# Side-chain replacements in a minibinder against Cmr5

The target was the bacterial CRISPR type III-B/RAMP module-associated protein Cmr5.

Target sequence: MRTLDQIRAEFAWKRISEHAATLLAEAQRQDEKKAEKQAAKEFEKYAKLAKGVPALVMSNGLLQTLAFLEAKGQKNPEHARLLEDIRSWLVGRDALVLPAQTHNFQQAMTALVGMDTLSYQRATEETQAILRWIRQLADTL

Starting binder sequence: DEEDDELDADELRLIMLKILAAAFAFANSSDEEERRKTGRLAVVLFIRLVRKAKKSGGKKFSKKSRQRFKRFARLFFKIFLLMRDSRRRSDRHQ

Here is the predicted structure of the unmutated complex.
């Protein structure tokens, strides 16, 4: 039997590992050593973002942070990826924060806006909990 | 000097990313031979990372990069085993 925090760690590693695999697969299609270095630099952008987002949640709140990631994600793939990582965790049956049919940003925001105070506070706390793992693991890299 | 630190960090990051990509393929492959190959690759790359860190002895890798390596090494087997166990549980529930 595993604790919720162990499940969070596994999720964060799976998301980070998938991200690495995606970036390297794109680089390998170009068959150039420079492309692999670019993949590492792209991952660095994600890692730097993940280091700062927990503080942004603390200072600006969950809704504003998610809106920021969505807005920036239009032009910055690392912002879109981190937003998807957060949403995917919150929709999952282990977190039990968002409805299972929450497939996109608009649905997530609709659900969060409609929450009572206790549910919204739990959503914020769970986002911070998963971000601690994402940041810690991304910062290792 | 700063470029040397950047190259060191980028090189270390690339090896770590390759280890993670192999672990992801291991966890998500439905083919047993592919799982064995990607699991072995993850371990081989990890051993290479350990040798590289030992040979450097602080010469090529910055203090920050060596600390990153130590954290990654401590977590590698725990996370790799969690990914392996997660795959086995998923298989049982299908």
């Amino acid at each position: 039997m595993r604790t919720l925090d162990q499940i969070r760690a596994e999720f964060a590693w799976k998301r980070i590992s998938e991200h690495a695999a995606t970036l390297l697969a794109e680089a390998q299609r170009q068959d150039e050593k420079k492309a692999e270095k670019q993949a590492a630099k792209e991952f660095e952008k994600y890692a730097k973002l993940a280091k700062g987002v927990p503080a942004l949640v603390m200072s600006n709140g969950l809704l504003q942070t998610l809106a920021f990631l969505e807005a920036k994600g239009q032009k910055n793939p690392e912002h879109a990826r981190l937003l998807e990582d957060i949403r995917s965790w919150l929709v999952g049956r282990d977190a039990l924060v968002l409805p299972a049919q929450t497939h996109n940003f608009q649905q997530a925001m609709t659900a969060l806006v409609g929450m009572d105070t206790l549910s919204y506070q739990r959503a914020t706390e769970e986002t911070q909990a998963i971000l601690r793992w994402i940041r810690q693991l991304a910062d290792t890299l | 000097d700063e470029e040397d630190d950047e190259l060191d960090a980028d090189e270390l990051r690339l090896i770590m990313l390759k280890i993670l990509a192999a672990a992801f393929a291991f966890a998500n492959s439905s083919d047993e031979e592919e799982r064995r190959k990607t699991g072995r690759l993850a371990v081989v790359l990890f051993i290479r990372l350990v040798r590289k860190a030992k040979k450097s002895g602080g010469k090529k890798f910055s203090k920050k990069s060596r600390q990153r390596f130590k954290r990654f090494a401590r977590l590698f087997f725990k996370i790799f085993l969690l990914m392996r166990d997660s795959r086995r549980r998923s298989d049982r529930h299908q």

Every structure and binding outcome here came from prediction, not measurement.

## Helix 3 at target Trp13

The first mutant, M83W, was predicted to come out level with the starting design, which served as the template. Binder Met83, in helix 3, lay against target Trp13 and Lys14. Tryptophan kept those contacts and also reached target Glu10, but the broader coverage brought no evident benefit, and Met83 stayed.

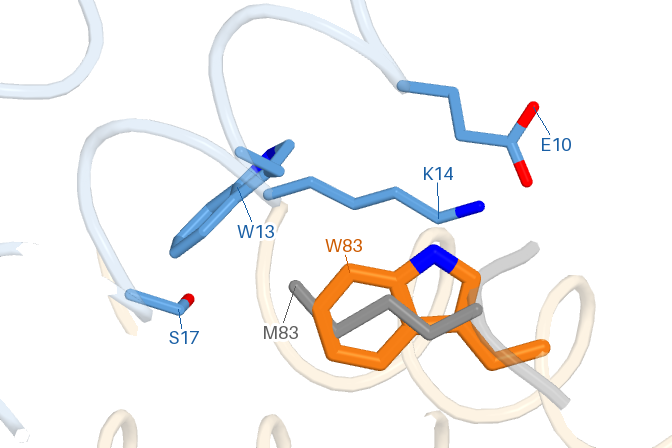
M83W beside target Glu10, Trp13, Lys14 and Ser17, with the old side chain in gray, the new one in orange and target residues in blue. In every panel, a dashed line is a polar contact in that particular model; the text follows the consensus of the predictions, so the two can differ.

The I79F mutant was built from the same template and was modelled as the stronger binder. Binder Ile79, a turn earlier in helix 3, had touched only target Trp13, whereas phenylalanine extended across target Ala9 and Glu10 as well. Binder Phe76 also settled against target Trp13. The broad ring probably covered this stretch of target helix better than the smaller, branched isoleucine. This mutant became the template.

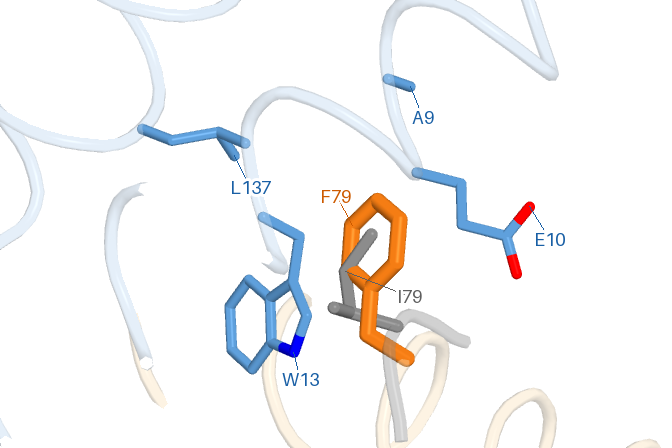
I79F with target Ala9, Glu10, Trp13 and Leu137.

The computed binding call for M83W, now alongside binder Phe79, was no change. In this template binder Met83 only grazed target Trp13, while tryptophan again met target Glu10, Trp13 and Lys14. Extra contact at this position was still not enough, and the replacement was set aside.

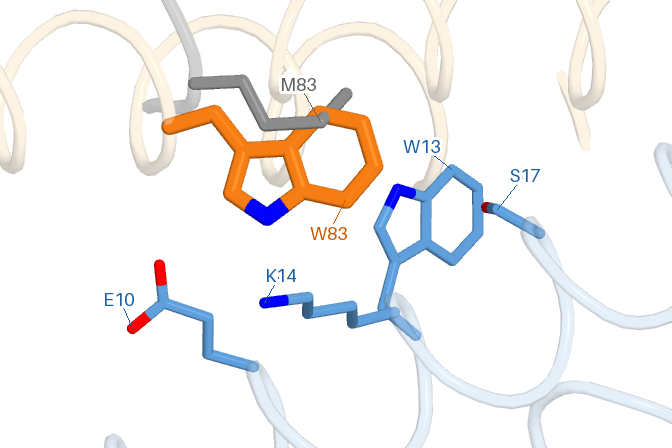
M83W with target Glu10, Trp13, Lys14 and Ser17.

## The start of helix 1 and the later turns of helix 3

In short, the prediction for E11D was likely no change in binding. Neither glutamate nor aspartate at binder position 11, in helix 1, held a lasting contact with the target. Shortening the side chain while keeping its charge presumably altered little that the target could sense. The template kept Glu11.

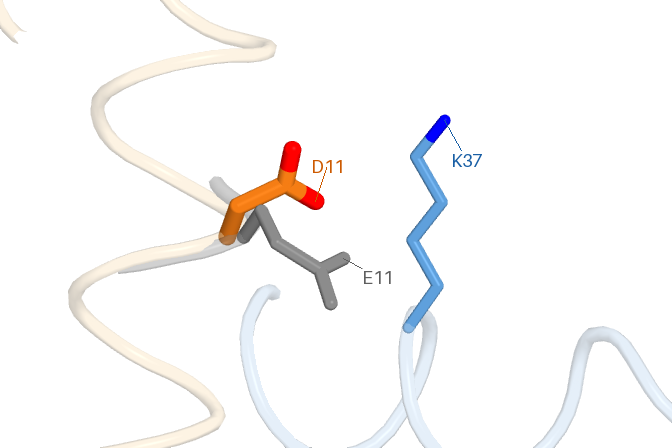
E11D with target Lys37.

Under M83W, D85A and S86K together, the interface was predicted to become much stronger. All three sat in helix 3. Where binder Met83 had just brushed target Trp13, Trp83 rested against target Trp13 and Lys14 and hydrogen-bonded to target Glu10. Binder Ser86 had no stable partner in the template, but Lys86 formed a salt bridge with that same glutamate, despite lying near the positive charge of target Arg2. Binder position 85 had no regular contact before or after.

Elsewhere, binder Asp8 gained a salt bridge to target Lys37, binder Arg13 met target Phe43, and binder Phe24 met target Lys14, while binder Phe76 eased away from target Trp13. Removing an acid and adding a base plausibly suited the surroundings of target Glu10. Since M83W alone had been neutral, the gain seemed to need at least one of its companions, but no single replacement could be credited. All three passed into the new template.

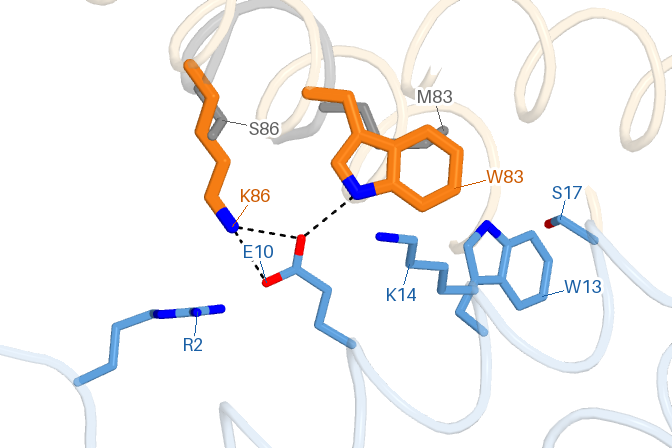
M83W and S86K with target Arg2, Glu10, Trp13, Lys14 and Ser17.

If tested, D10T would be expected to come out level with this template. Binder Asp10, in helix 1, lay against target Lys37 and Lys41 and formed a salt bridge with the latter, but it was also close to the negative charge of target Glu44. Threonine only skimmed target Lys37 and Ala40, and the salt bridge from binder Asp8 disappeared. Lost attraction and relieved repulsion may have roughly cancelled. Asp10 was retained.

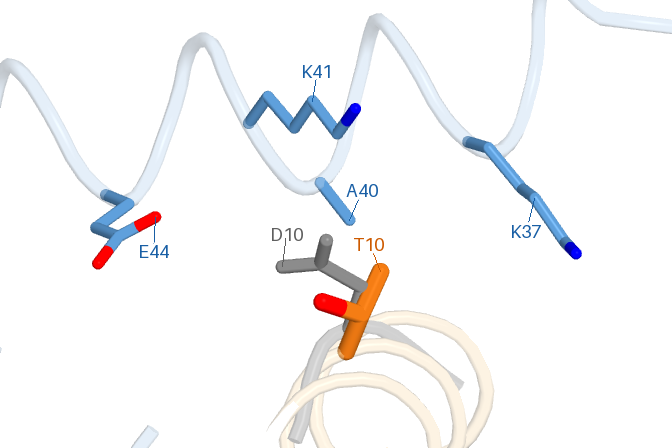
D10T with target Lys37, Ala40, Lys41 and Glu44.

The K78P mutant, built from the template, was the weaker binder in prediction. Neither residue at this helix 3 position engaged the target, yet contacts shifted elsewhere. Binder Asp8, Arg13 and Phe24 parted from target Lys37, Phe43 and Lys14, respectively, while binder Phe24 picked up target Ala21 and binder Phe76 returned to target Trp13. Proline lacks the backbone hydrogen-bond donor that a helix relies on, so it may have distorted the segment carrying binder Phe79. It was dropped.

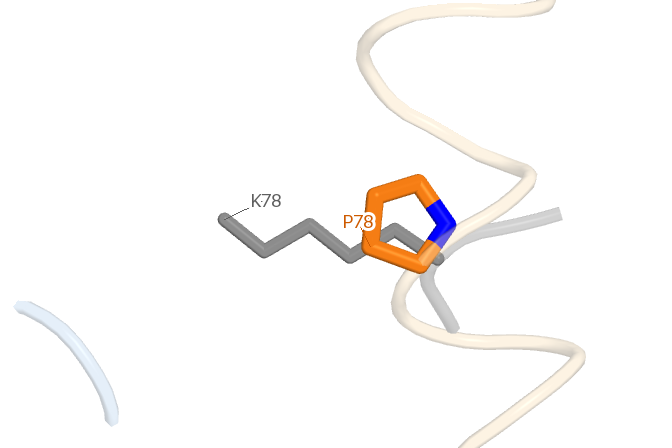
K78P, with no target residue near enough to be drawn.

## The central face around target Trp13 and Ser17

For F24Y, the predicted binding call was no change. Binder Phe24, in helix 1, lay along target Lys14, Ser17 and Glu18. Tyrosine preserved that footprint and added a hydrogen bond to target Glu18, while binder Asp8 lost its salt bridge. A new hydrogen bond often earns little when its partners must give up water to form it, which may have applied here. The template was unchanged.

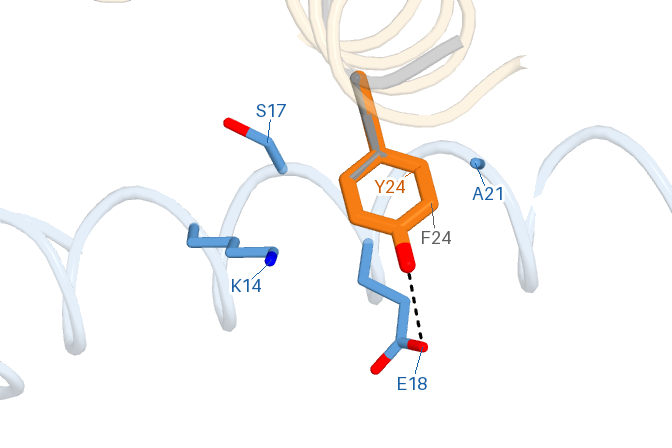
F24Y with target Lys14, Ser17, Glu18 and Ala21.

The short version for M16L, L20A and F46V together was much worse predicted binding. In helix 1, binder Leu16 maintained the contact that methionine had made with target Leu141. Binder Leu20 had spanned target Trp13, Ser17 and Leu141, but alanine reached only the serine. Binder position 46, in helix 2, had no persistent target contact in either form. Binder Leu75 also came away from target Trp13, as did binder Asp8 from target Lys37 and binder Arg13 from target Phe43.

Alanine may have left a hydrophobic gap at the interface, and the smaller valine may have loosened the binder's own fold. These effects could not be separated, and none of the replacements was kept.

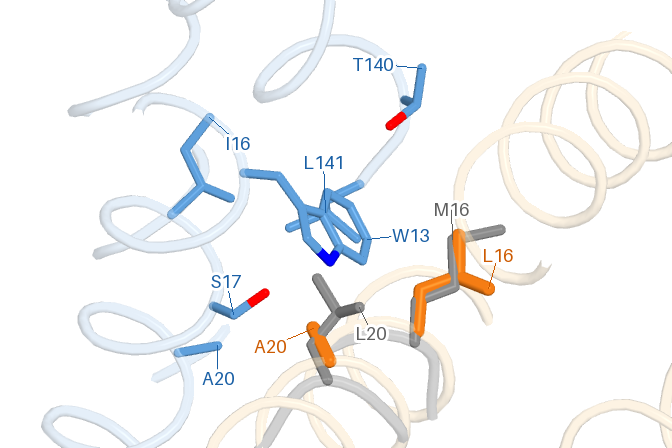
L20A and M16L with target Trp13, Ile16, Ser17, Ala20, Thr140 and Leu141.

Under F79L, the modelled interface became much weaker. Leucine at this helix 3 position still touched target Trp13 but no longer covered target Ala9 and Glu10. Its neighbours suffered too: binder Phe72 lost target Trp13, binder Leu82 lost target Glu10, and the hydrogen bond from binder Trp83 to that glutamate broke. With both isoleucine and leucine faring worse than phenylalanine, the site appeared to need the ring's reach and shape as well as its hydrophobicity. Phe79 stayed.

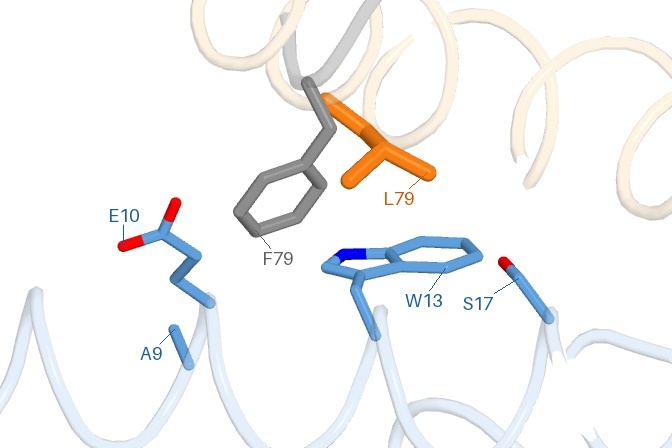
F79L with target Ala9, Glu10, Trp13 and Ser17.

F24L was expected to finish even with the template if put to the test. Leucine at binder position 24 held on to target Ser17 and Glu18 but gave up target Lys14, and the salt bridge from binder Asp8 was absent. The same exchange that had been costly at binder position 79 was thus tolerated here, suggesting that a medium-sized nonpolar side chain covered enough of this patch. It was not adopted.

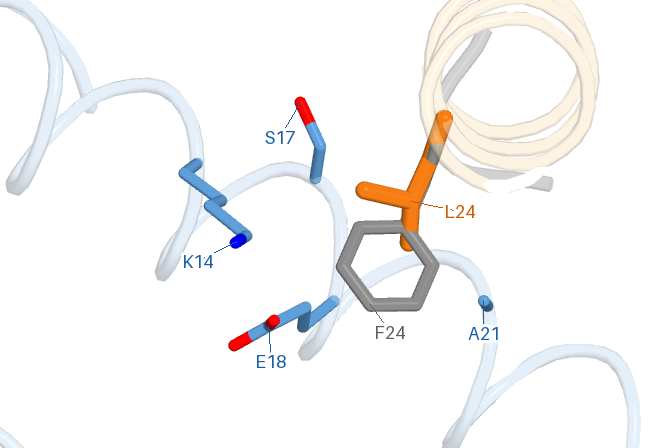
F24L with target Lys14, Ser17, Glu18 and Ala21.

The L20T mutant was made from the template and was computed to bind neither more nor less strongly. Threonine at binder position 20 kept leucine's contacts with target Trp13 and Ser17 but fell short of target Leu141. Binder Asp8 and Arg13 again lost target Lys37 and Phe43, respectively, so those contacts looked dispensable. Unlike the earlier alanine, threonine still reached target Trp13. That may have mattered, although the alanine had come with other replacements. Leu20 remained in the template.

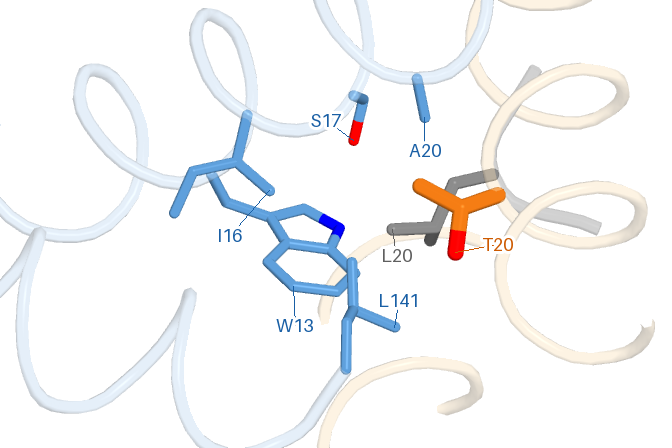
L20T with target Trp13, Ile16, Ser17, Ala20 and Leu141.

## Helix 3 from the target's C-terminus to its Glu10

The computed call for D4P, R68K and L82V together was a loss of binding. Binder position 4, in the opening loop, had no steady partner as either residue. In helix 3, binder Lys68 preserved arginine's hydrogen bond to the backbone of target Leu141 and added contact with target Thr140. Binder Val82 lost the contact that leucine had made with target Glu10. Binder Phe24 and Phe72 also separated from target Lys14 and Trp13, respectively, and binder Lys86 no longer sat near target Arg2.

Valine is shorter than leucine and less suited to a helix, making it a plausible contributor, but no mutant isolated it. The set was discarded.

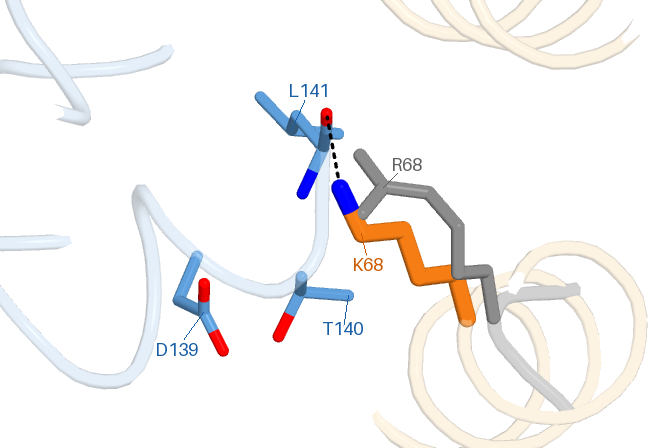
R68K with target Asp139, Thr140 and Leu141.

Put briefly, F76Y was predicted to bind much worse. Binder Phe76, in helix 3, made only glancing contact with target Trp13, and tyrosine leaned on it more fully. Binder Asp8 lost target Lys37 and binder Arg13 lost target Phe43, but the neutral L20T mutant had lost these too, so the contacts did not explain the result. One possibility was that the hydroxyl landed in a nonpolar space without a hydrogen-bond partner. The template kept Phe76.

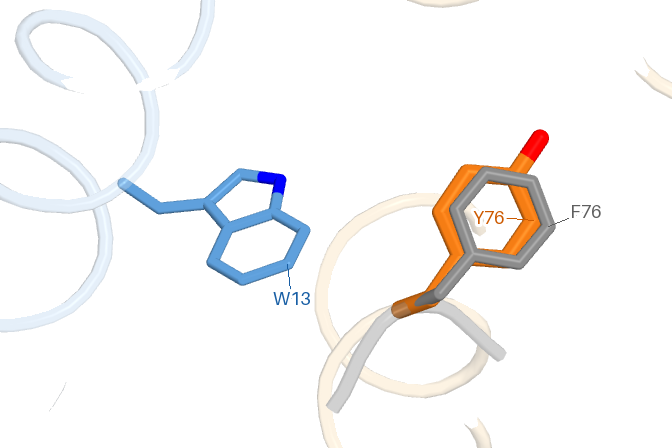
F76Y with target Trp13.

## Helix 1 at target Ala20 and Ala21

Under L17Y, F24M and N28S, all in helix 1, the interface was predicted to become far weaker. In the template, binder Leu17 nestled among target Ala20, Ala40 and Phe43, binder Phe24 covered target Lys14, Ser17 and Glu18, and binder Asn28 hydrogen-bonded to target Lys14. The mutant could not be placed reliably on the target, so its contacts were unknown. A bulky, polar-tipped tyrosine may not have fitted the nonpolar site of binder Leu17, though the other replacements could have contributed. None was carried forward.

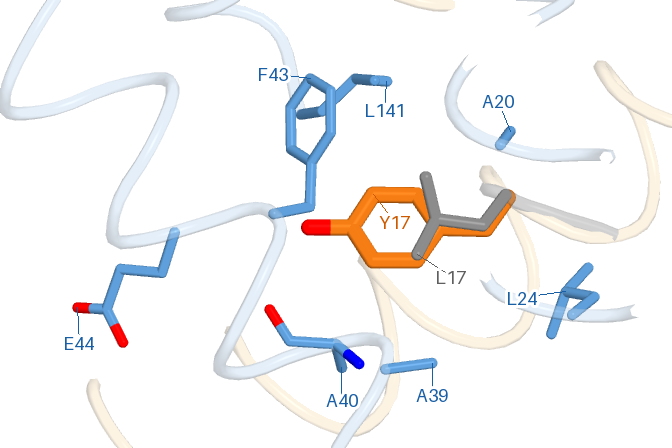
L17Y, with the mutant laid onto the template's pose, among target Ala20, Leu24, Ala39, Ala40, Phe43, Glu44 and Leu141.

If tested, A21L would be expected to fall far behind the template. Binder Ala21, in helix 1, sat directly against the target's own Ala21. Leucine kept that contact and also reached target Leu24. Binder Phe24 traded target Lys14 for target Ala21, and binder Asp8 and Arg13 lost target Lys37 and Phe43, respectively. Facing alanines let helices approach closely, so the larger side chain probably disturbed their fit even as it added contact. The replacement was rejected.

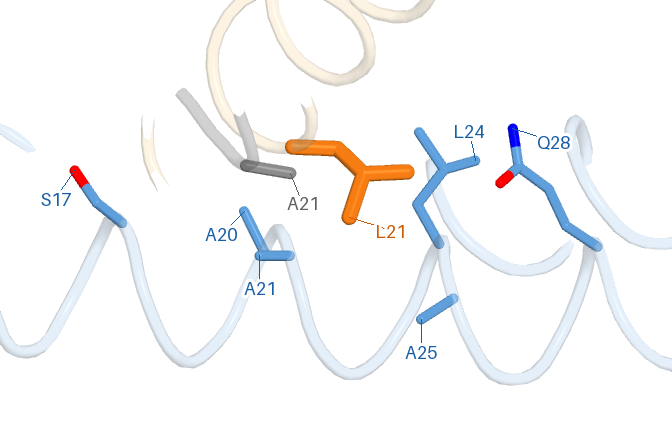
A21L with target Ser17, Ala20, Ala21, Leu24, Ala25 and Gln28.

## The whole interface

The best design carried I79F, M83W, D85A and S86K. It was predicted to bind far better than the starting design, and its interface was modelled with confidence.

Final binder sequence: DEEDDELDADELRLIMLKILAAAFAFANSSDEEERRKTGRLAVVLFIRLVRKAKKSGGKKFSKKSRQRFKRFARLFFKFFLLWRAKRRRSDRHQ

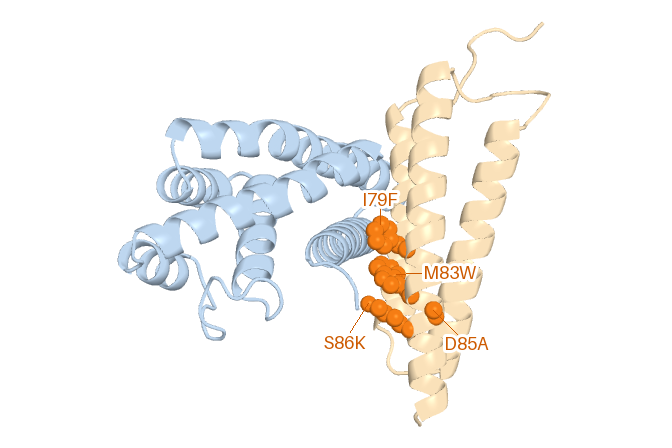
The final complex, with the target in pale blue, the binder in pale orange and the side chains that differ from the start as orange spheres.

On binder helix 3, the predictions favored hydrophobic cover for target Trp13, supplied by Phe72, Leu75, Phe79 and Trp83, with the clearest evidence for an aromatic ring at position 79. They also favored binder Trp83, Ala85 and Lys86 as a set, which offered target Glu10 a hydrogen bond and an opposite charge.

On binder helix 1, they favored a small residue at position 21. Leucines at positions 17 and 20 looked worth keeping, although the losses there came from combined replacements and threonine was tolerated at 20. Position 24 accepted phenylalanine, tyrosine or leucine, and the replacements at 10 and 11 made little difference. Binder Arg13 and Arg68 hydrogen-bonded to the backbone of target Leu141, and binder Lys18 paired with target Glu36, but none of these was varied alone.

The predictions argued against smaller aliphatic residues at binder position 79, bulk at 21, tyrosine at 76 and proline within helix 3. They also gave reason for caution with the combinations containing binder Tyr17, Ala20 or Val82.